The target is holo-[acyl-carrier-protein] synthase from Bacillales: MIYGIGIDIQEITQFEEILHRQQDRFLRRIFTDQELSYCSRYNSPAQHLAARWAVKEAFLKAAGTGLRGGYRLADLEVSNLPSGKPELILHGQVREDMERAGVNVYISLSHSGDYAAGQVVLWTTVSVSCPCTG

The starting antibody Fv, numbered sequentially along its heavy (H:) and light (L:) chains, with target residues left unprefixed: VH: QVQLQQWGAGLLKPSETLSLTCGVYGESISDSYWSWVRQPPGKRLEWIGEIFNGRPLYYHPSLKSRVTISLDMSKNQFSLNLTSVTAADTAVYFCARPLTFSTLGSVPWGQGTLVTVSS VL: DIQMTQSPSFVSASVGDRVTITCRASQGIDDYLAWYQQKPGKAPKLVIYAADILQSGVPSRFSGSGSGTEFTLTISSLQPEDFATYYCQHFYKGYSFGQGTKLEIK

The predicted pose of the binder on its target:
């Protein structure tokens, strides 16, 4: 059953401004070394990073914990399968919480023109316990 | 950039309901978190609660039985209702976007509304 | 709830001085710490985000440091516009503010 759904849209030029400000420690709070390395292969890494940011935001919205979750964005790692298909790898506390809740994560991301978008669907394998006697 | 403007009555009698509205300009109210904060005279800021897409995510435990935060998507506004006020509810009230890692420091605040509850 | 305690509660200083304000959390909050500046009759203004990230438009004389339970805000050379009250705020599994540090001109 669906545990949560989230979507987020990011303006790429805002992200370019962040990259220009040379706040490397800020980027490393948001992205893993693998994400930064992967995106640096492109001529315009900003749109790829903005899309990953949008996925991380979409995850937080889908989880619905608000500020009370305390999850780190770098613990929400976008990785690409050999096929090129993106997936979300969870680390740290968010991984433990999602595993405990039996939640699987499915993502999609894209960028076009001035914008990047990320979508997250959280799906649980844990059946809602119906007190069904039978 | 995003601007917040707030309004509502600033002078109340005990037992009345405090009602404040915050308008969001330059951005859609949807798919973002919004909150109310208050500051009693000479005291620290106190977070009242937060809402996301019409769903309250948090109310301060001491206010939970008296507080309602709500959204109006058509007007791009959100509001605070606090029932059964007393002198202890005298404070400056602010609407704001709460800080998260994902806000990139975009945490606009309303201009503040002094609410005085007469004795 | 995580309690935030600021030290000192009050600083008297002159233009050009270096000022350091400390914030202590009652339990570990990693780097989920922000600093705000508030002037009388105004809403708080974000200065430092995530313990040490300078907010856009804030002068470089402001800096933050720390992690876990102990954090500092430093103003390396005070300017007349820096006299205000400063608050720390955590945003780790909730949020609350410190009691404030009032910075006044000597």
């Amino acid at each position: 059953m669906i545990y949560g759904i989230g979507i987020d849209i990011q303006e790429i030029t805002q992200f370019e401004e962040i990259l220009h400000r040379q706040q490397d420690r800020f980027l490393r709070r948001i992205f893993t070394d693998q994400e930064l390395s992967y995106c640096s292969r492109y001529n315009s890494p900003a749109q790829h990073l903005a899309a990953r940011w949008a996925v991380k935001e979409a995850f937080l919205k889908a989880a619905g914990t608000g500020l009370r979750g305390g999850y780190r964005l770098a613990d929400l790692e976008v990785s690409n399968l050999p096929s090129g298909k993106p997936e979300l790898i969870l680390h740290g506390q968010v991984r433990e919480d999602m595993e405990r809740a039996g939640v699987n994560v499915y993502i999609s991301l894209s960028h076009s023109g001035d914008y990047a978008a990320g979508q997250v669907v959280l799906w649980t394998t844990v059946s809602v316990s119906c007190p069904c006697t039978g | 950039q995003v601007q917040l403007q707030q309004w509502g009555a600033g002078l109340l009698k005990p037992s009345e309901t405090l009602s404040l509205t915050c308008g969001v300009y330059g951005e859609s109210i949807s798919d973002s978190y919004w909150s109310w904060v208050r500051q009693p005279p000479g005291k620290r800021l106190e977070w009242i609660g937060e809402i996301f897409n019409g769903r309250p995510l948090y109310y301060h435990p001491s206010l939970k039985s008296r507080v309602t935060i709500s959204l109006d998507m058509s007007k791009n506004q959100f509001s605070l209702n606090l029932t059964s006020v007393t002198a202890a509810d005298t404070a400056v009230y602010f609407c704001a976007r709460p800080l998260t890692f994902s806000t990139l420091g975009s945490v606009p605040w309303g201009q503040g509304t002094l609410v005085t509850v007469s004795s | 709830d995580i309690q935030m305690t600021q030290s000192p509660s009050f600083v008297s200083a002159s233009v050009g001085d270096r000022v350091t304000i400390t914030c202590r959390a009652s339990q570990g909050i990693d780097d989920y710490l922000a600093w705000y500046q508030q002037k009388p009759g105004k809403a708080p203004k974000l200065v430092i985000y995530a313990a040490d990230i300078l907010q856009s438009g804030v002068p470089s004389r402001f800096s933050g440091s720390g992690s876990g339970t102990e954090f500092t805000l430093t103003i390396s050379s005070l300017q007349p516009e820096d006299f205000a009250t400063y608050y720390c705020q955590h945003f780790y599994k909730g949020y609350s503010f410190g009691q404030g540090t009032k910075l006044e001109i000597k």

Every structure and effect on binding here is predicted, not measured.

Round 1 is H:T100S + L:I53F. According to the prediction, this variant binds better than the start, so both changes stay. In CDR-H3, H:Ser100 lies against Leu67 as the threonine did. In CDR-L2, L:Phe53 keeps Phe26 and trades Arg29 for Gln22 and Arg25. The broad ring may cover this helical patch better, though the changes cannot be credited separately.

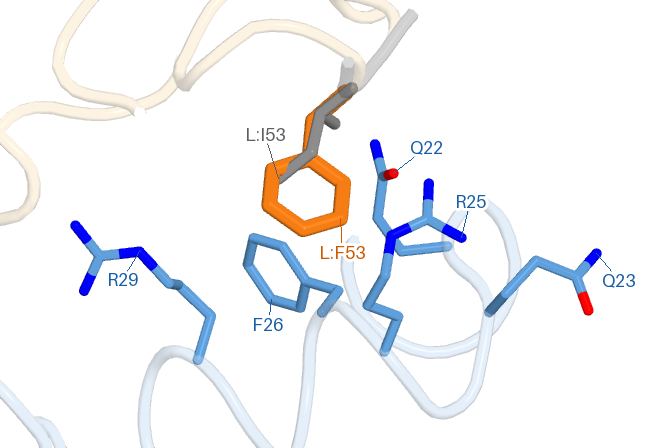
L:I53F near Gln22, Arg25, Phe26 and Arg29, with the old side chain gray, the new one orange and the target blue. Throughout, dashed lines are the polar contacts of just the one model drawn; the text counts only contacts that most of the models share.

Round 2, H:Y33R + L:Y95D, presumably makes the binder inferior to the best design so far and is dropped. CDR-H1 position 33 moves from Gly66 to Arg68, while CDR-L3 position 95 exchanges its Leu67 contact for a salt bridge with Arg68. The bridge apparently cannot repay two lost aromatic rings and an extra positive charge nearby.

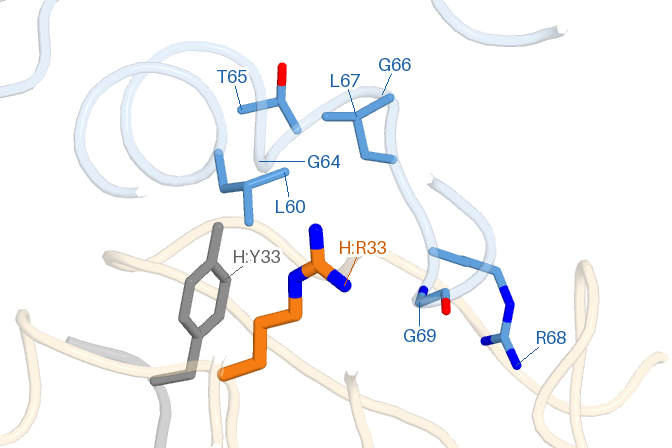
H:Y33R beside the target stretch from Gly64 to Gly69.

Round 3 is H:D31L + H:Y58E. Predicted binding is about unchanged, and neither change is kept. CDR-H1 position 31 only grazes Lys61 either way. In CDR-H2, H:Glu58 rests against Arg68 as the tyrosine did, forming no salt bridge despite its opposite charge.

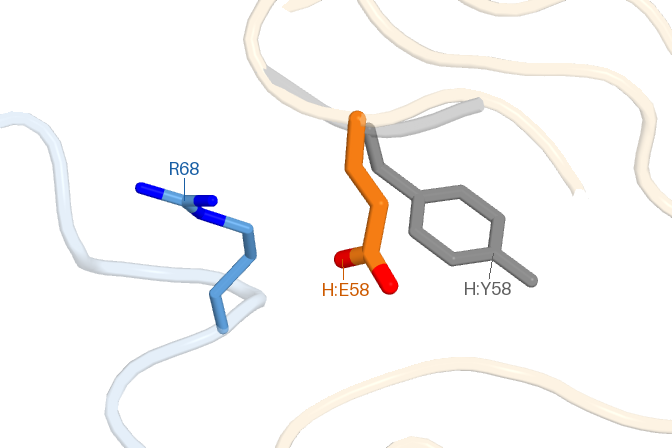
H:Y58E next to Arg68.

Round 4 is H:Y33F + L:Y32F. Affinity probably rises above the best design so far, and both changes carry forward. H:Phe33 adds Lys61 to its Gly66 contact, and CDR-L1 position 32 shifts from Arg29 to Gly70, Tyr71 and Arg72. Without hydroxyls, the rings may settle closer to these glycine-rich loop segments. H:Phe101 also gains Trp53.

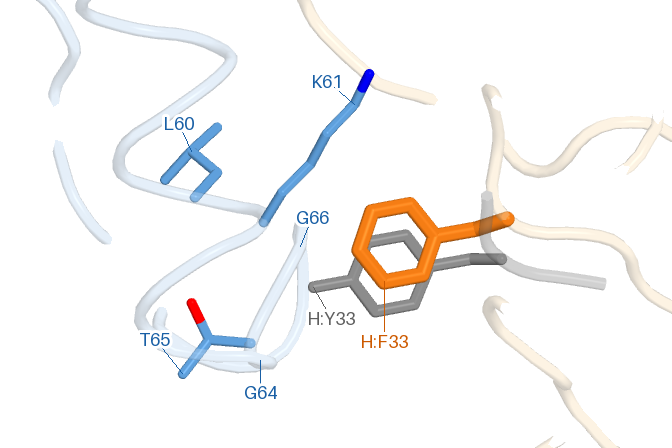
H:Y33F near Leu60, Lys61 and Gly66.

Round 5 is H:S102D + L:D31E. The computed outcome for target engagement is a loss, so the pair is discarded. H:Ser102 had a backbone hydrogen bond with Glu57; aspartate loses it and sets one carboxylate beside another, a likely source of repulsion. L:Glu31 switches its salt bridge from Arg29 to Arg72, and H:Phe101 leaves Trp53.

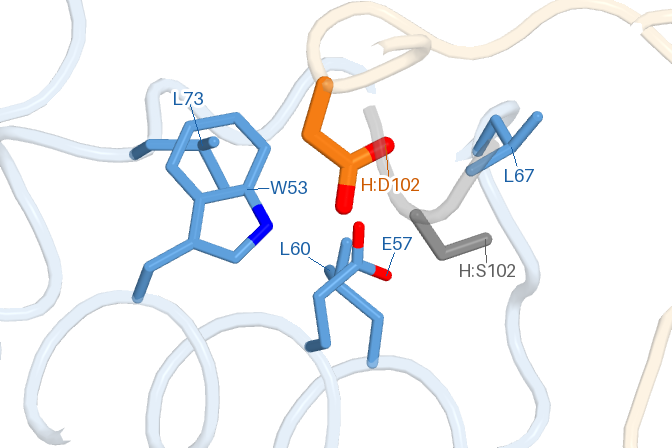
H:S102D near Trp53, Glu57 and Leu73, with the old binder laid onto the new pose.

Round 6 builds H:D31F + H:F33S from the best design so far. It is predicted to be much the weaker binder and is set aside. H:Phe31 loses the backbone hydrogen bond that aspartate had gained with Lys61. H:Ser33 makes no stable contact, probably being too small to replace the ring against Lys61 and Gly66.

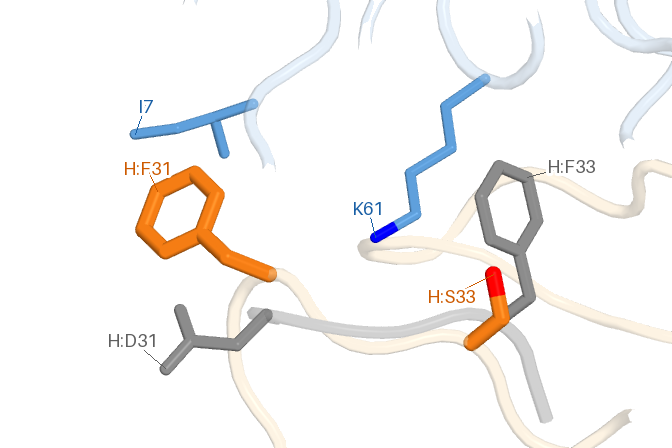
H:F33S + H:D31F near Ile7 and Lys61, with the old binder laid onto the new pose.

Round 7 is H:D31S + L:F91Y. The prediction has it binding better than the best design so far, which it replaces. H:Ser31 preserves the backbone hydrogen bond to Lys61, and L:Tyr91 in CDR-L3 preserves the Leu67 contact. The benefit may be indirect: Arg29 gains a backbone hydrogen bond with L:Ala50 and a salt bridge with L:Asp52.

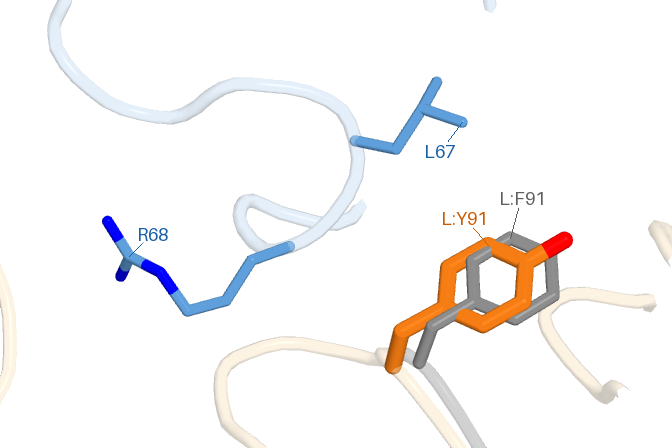
L:F91Y beside Leu67 and Arg68.

Round 8, L:D30N + L:Y95R, presumably leaves the binder inferior to the best design so far and is not retained. Neutral L:Asn30 gives up the salt bridge from CDR-L1 to Arg72. L:Arg95 still meets Arg68, as the tyrosine did, but now with a like charge. Both changes plausibly suit this arginine-rich loop poorly.

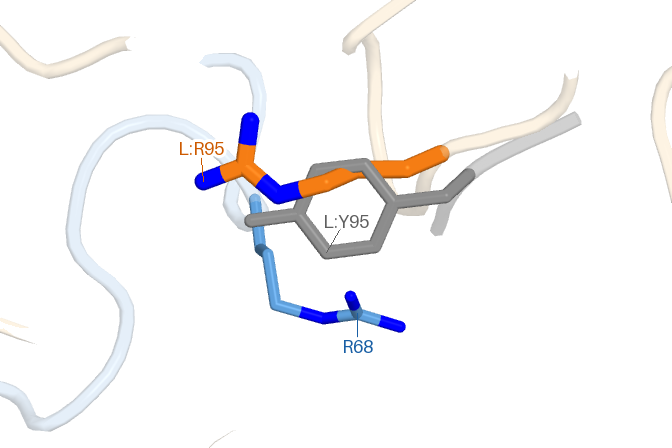
L:Y95R next to Arg68.

Round 9 is H:S100G + H:F101Y + H:L104Q, all in CDR-H3. Modelled binding is impaired, and the set is dropped. H:Gly100 only brushes Leu67, much as serine did. H:Tyr101 keeps Leu67 and Leu73 and makes a backbone hydrogen bond with Trp53, but loses Ile30. H:Gln104 leaves Ile18 and Phe26, merely skimming Gln14. Added polarity likely fits these hydrophobic helix faces badly.

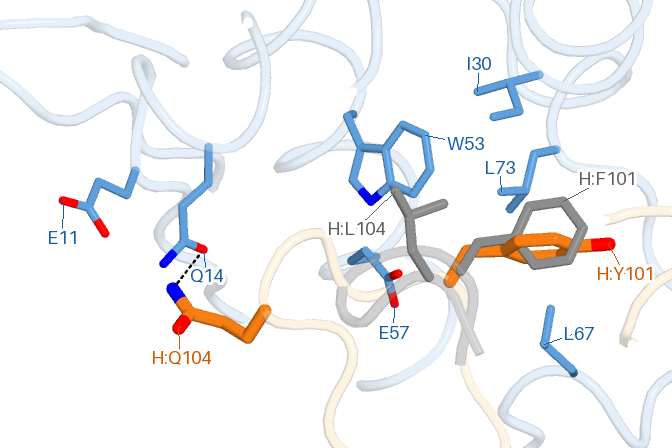
H:F101Y + H:L104Q among Gln14, Ile30, Trp53, Leu67 and Leu73.

Round 10 is H:L104V + L:F32Y. Affinity probably sinks below the best design so far, so neither change stays. The shorter H:Val104 reaches Ile18 but no longer Phe26. L:Tyr32 hydrogen-bonds to the backbone of Tyr71 and Arg72, while L:Ala50 loses its bond to Arg29. The new polar contacts seem not to offset these losses.

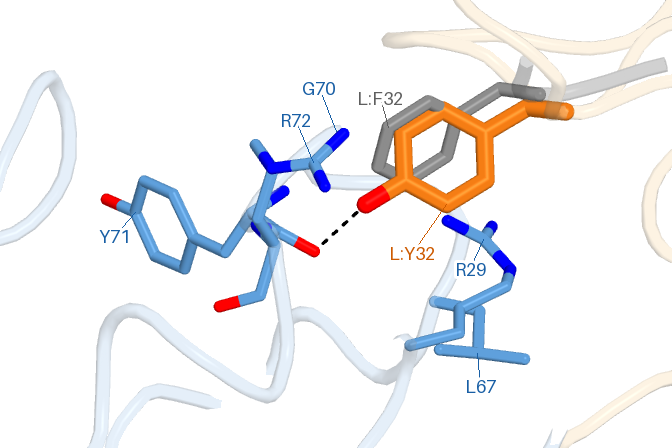
L:F32Y near Arg29, Gly70, Tyr71 and Arg72.

Round 11 is L:D30E + L:F32Y. The predicted result for engagement is a large loss, and the pair is discarded. L:Glu30 maintains the Arg72 salt bridge, but L:Tyr32 now hardly meets Gly70, Tyr71 or Arg72. Heavy-chain contacts with Ile30, Thr65 and Leu67 also disappear. Together, the longer acid and the hydroxyl may unsettle the fit.

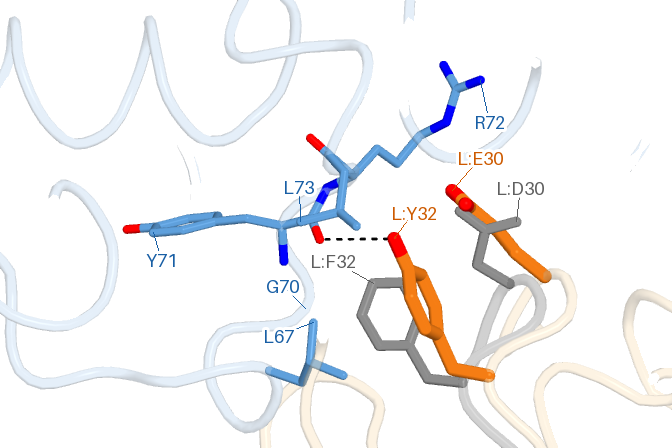
L:F32Y + L:D30E beside Gly70, Tyr71 and Arg72.

Round 12 builds L:Y91H + L:Y92Q from the best design so far. It is expected to be a far weaker binder and is not kept. L:His91 retains only a glancing contact with Leu67, while L:Gln92 still lies against Gly70. Smaller, more polar side chains in CDR-L3 probably support this target loop less well than tyrosines.

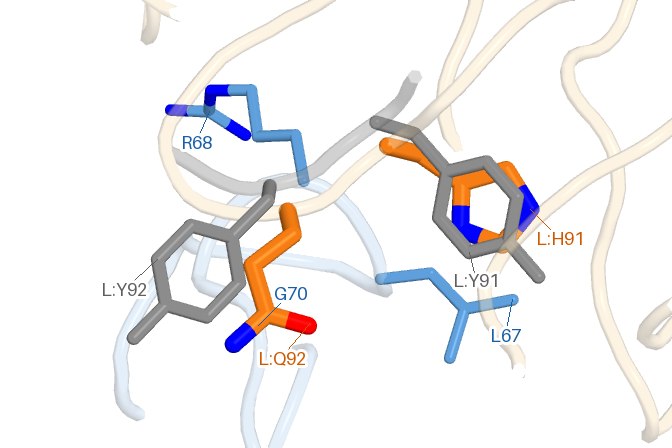
L:Y91H + L:Y92Q near Leu67, Arg68 and Gly70.

Round 13 is H:P98T + H:S106N + H:V107H. By the prediction, it binds better than the best design so far, and all three changes carry forward. None of these CDR-H3 positions holds a lasting target contact before or after, and L:Phe32 even loses Tyr71 and Arg72. The contacts do not explain the gain; altered loop shape is one possibility.

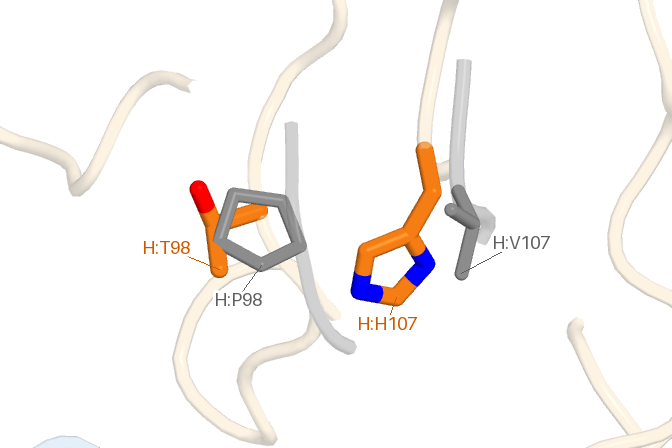
H:P98T + H:V107H, with no target residue close enough to draw.

Round 14, H:S100Q + L:Y49E, presumably makes the binder inferior to the best design so far and is dropped. H:Gln100 forms a hydrogen bond with Glu57, which serine only grazed. At framework position 49, however, glutamate largely gives up the tyrosine's contact with Leu67. Losing that hydrophobic cover may outweigh the new bond.

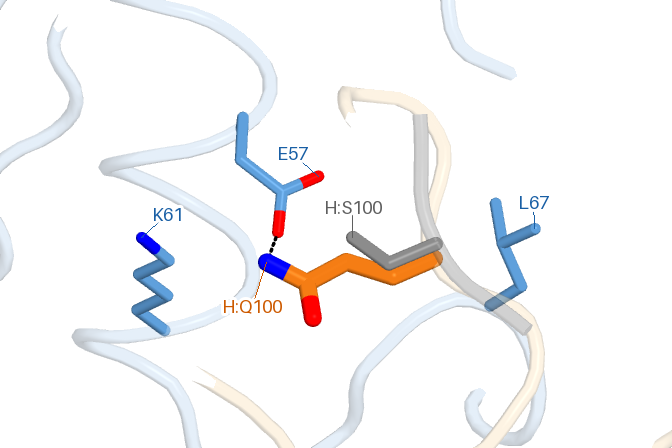
H:S100Q near Glu57, Lys61 and Leu67.

Round 15 is H:L57I + H:S102T. Computed binding is impaired, and neither change is kept. In CDR-H2, H:Ile57 retains the Gly64 contact and the backbone hydrogen bond with Arg68, and H:Thr102 stays against Glu57. The unchanged contacts offer no explanation, although both new residues are beta-branched and could constrain their loops.

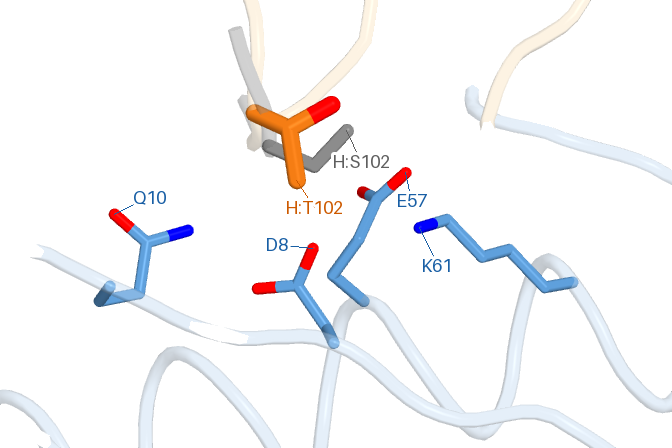
H:S102T near Asp8, Gln10, Glu57 and Lys61.

The best design overall comes from round 13 and combines the changes of rounds 1, 4, 7 and 13. It is predicted to bind far better than the start, with a confidently modelled interface: VH: QVQLQQWGAGLLKPSETLSLTCGVYGESISSSFWSWVRQPPGKRLEWIGEIFNGRPLYYHPSLKSRVTISLDMSKNQFSLNLTSVTAADTAVYFCARTLSFSTLGNHPWGQGTLVTVSS VL: DIQMTQSPSFVSASVGDRVTITCRASQGIDDFLAWYQQKPGKAPKLVIYAADFLQSGVPSRFSGSGSGTEFTLTISSLQPEDFATYYCQHYYKGYSFGQGTKLEIK

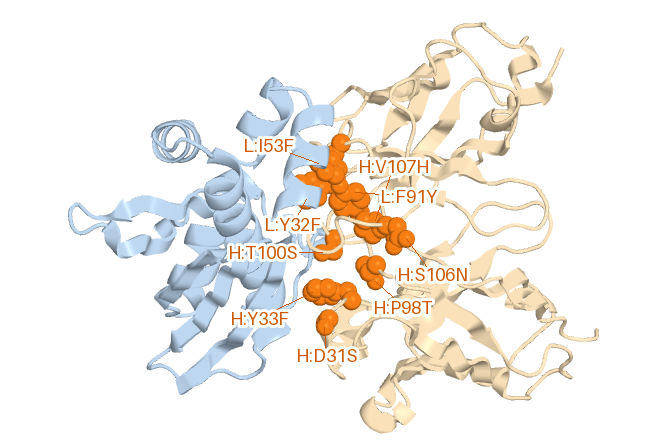
The final complex, with the target pale blue, the binder pale orange and side chains that differ from the start as orange spheres.

Since every round combines changes, preferences at single positions remain inferences. The predictions favor a hydrophobic core, with H:Phe101 among Phe26, Ile30, Trp53, Leu67 and Leu73, leucine at H:104 against Ile18 and Trp53, and L:Phe53 over Ile18, Gln22 and Phe26. They also favor aromatic rings along the target's glycine-rich loop: phenylalanine at H:33 and L:32, and tyrosine at L:49, L:91, L:92 and L:95.

Around this core, acids meet the target's arginines: L:Asp30 pairs with Arg72, L:Asp31 with Arg29, L:Asp52 with Arg25 and Arg29, and H:Glu50 with Arg68. Small serines suit H:31 by Lys61, and H:100 and H:102 by Glu57.

The predictions disfavor negative charge beside Glu57, positive charge beside Arg68, and smaller or more polar replacements for the hydrophobic contacts, even when a new hydrogen bond or salt bridge comes in exchange.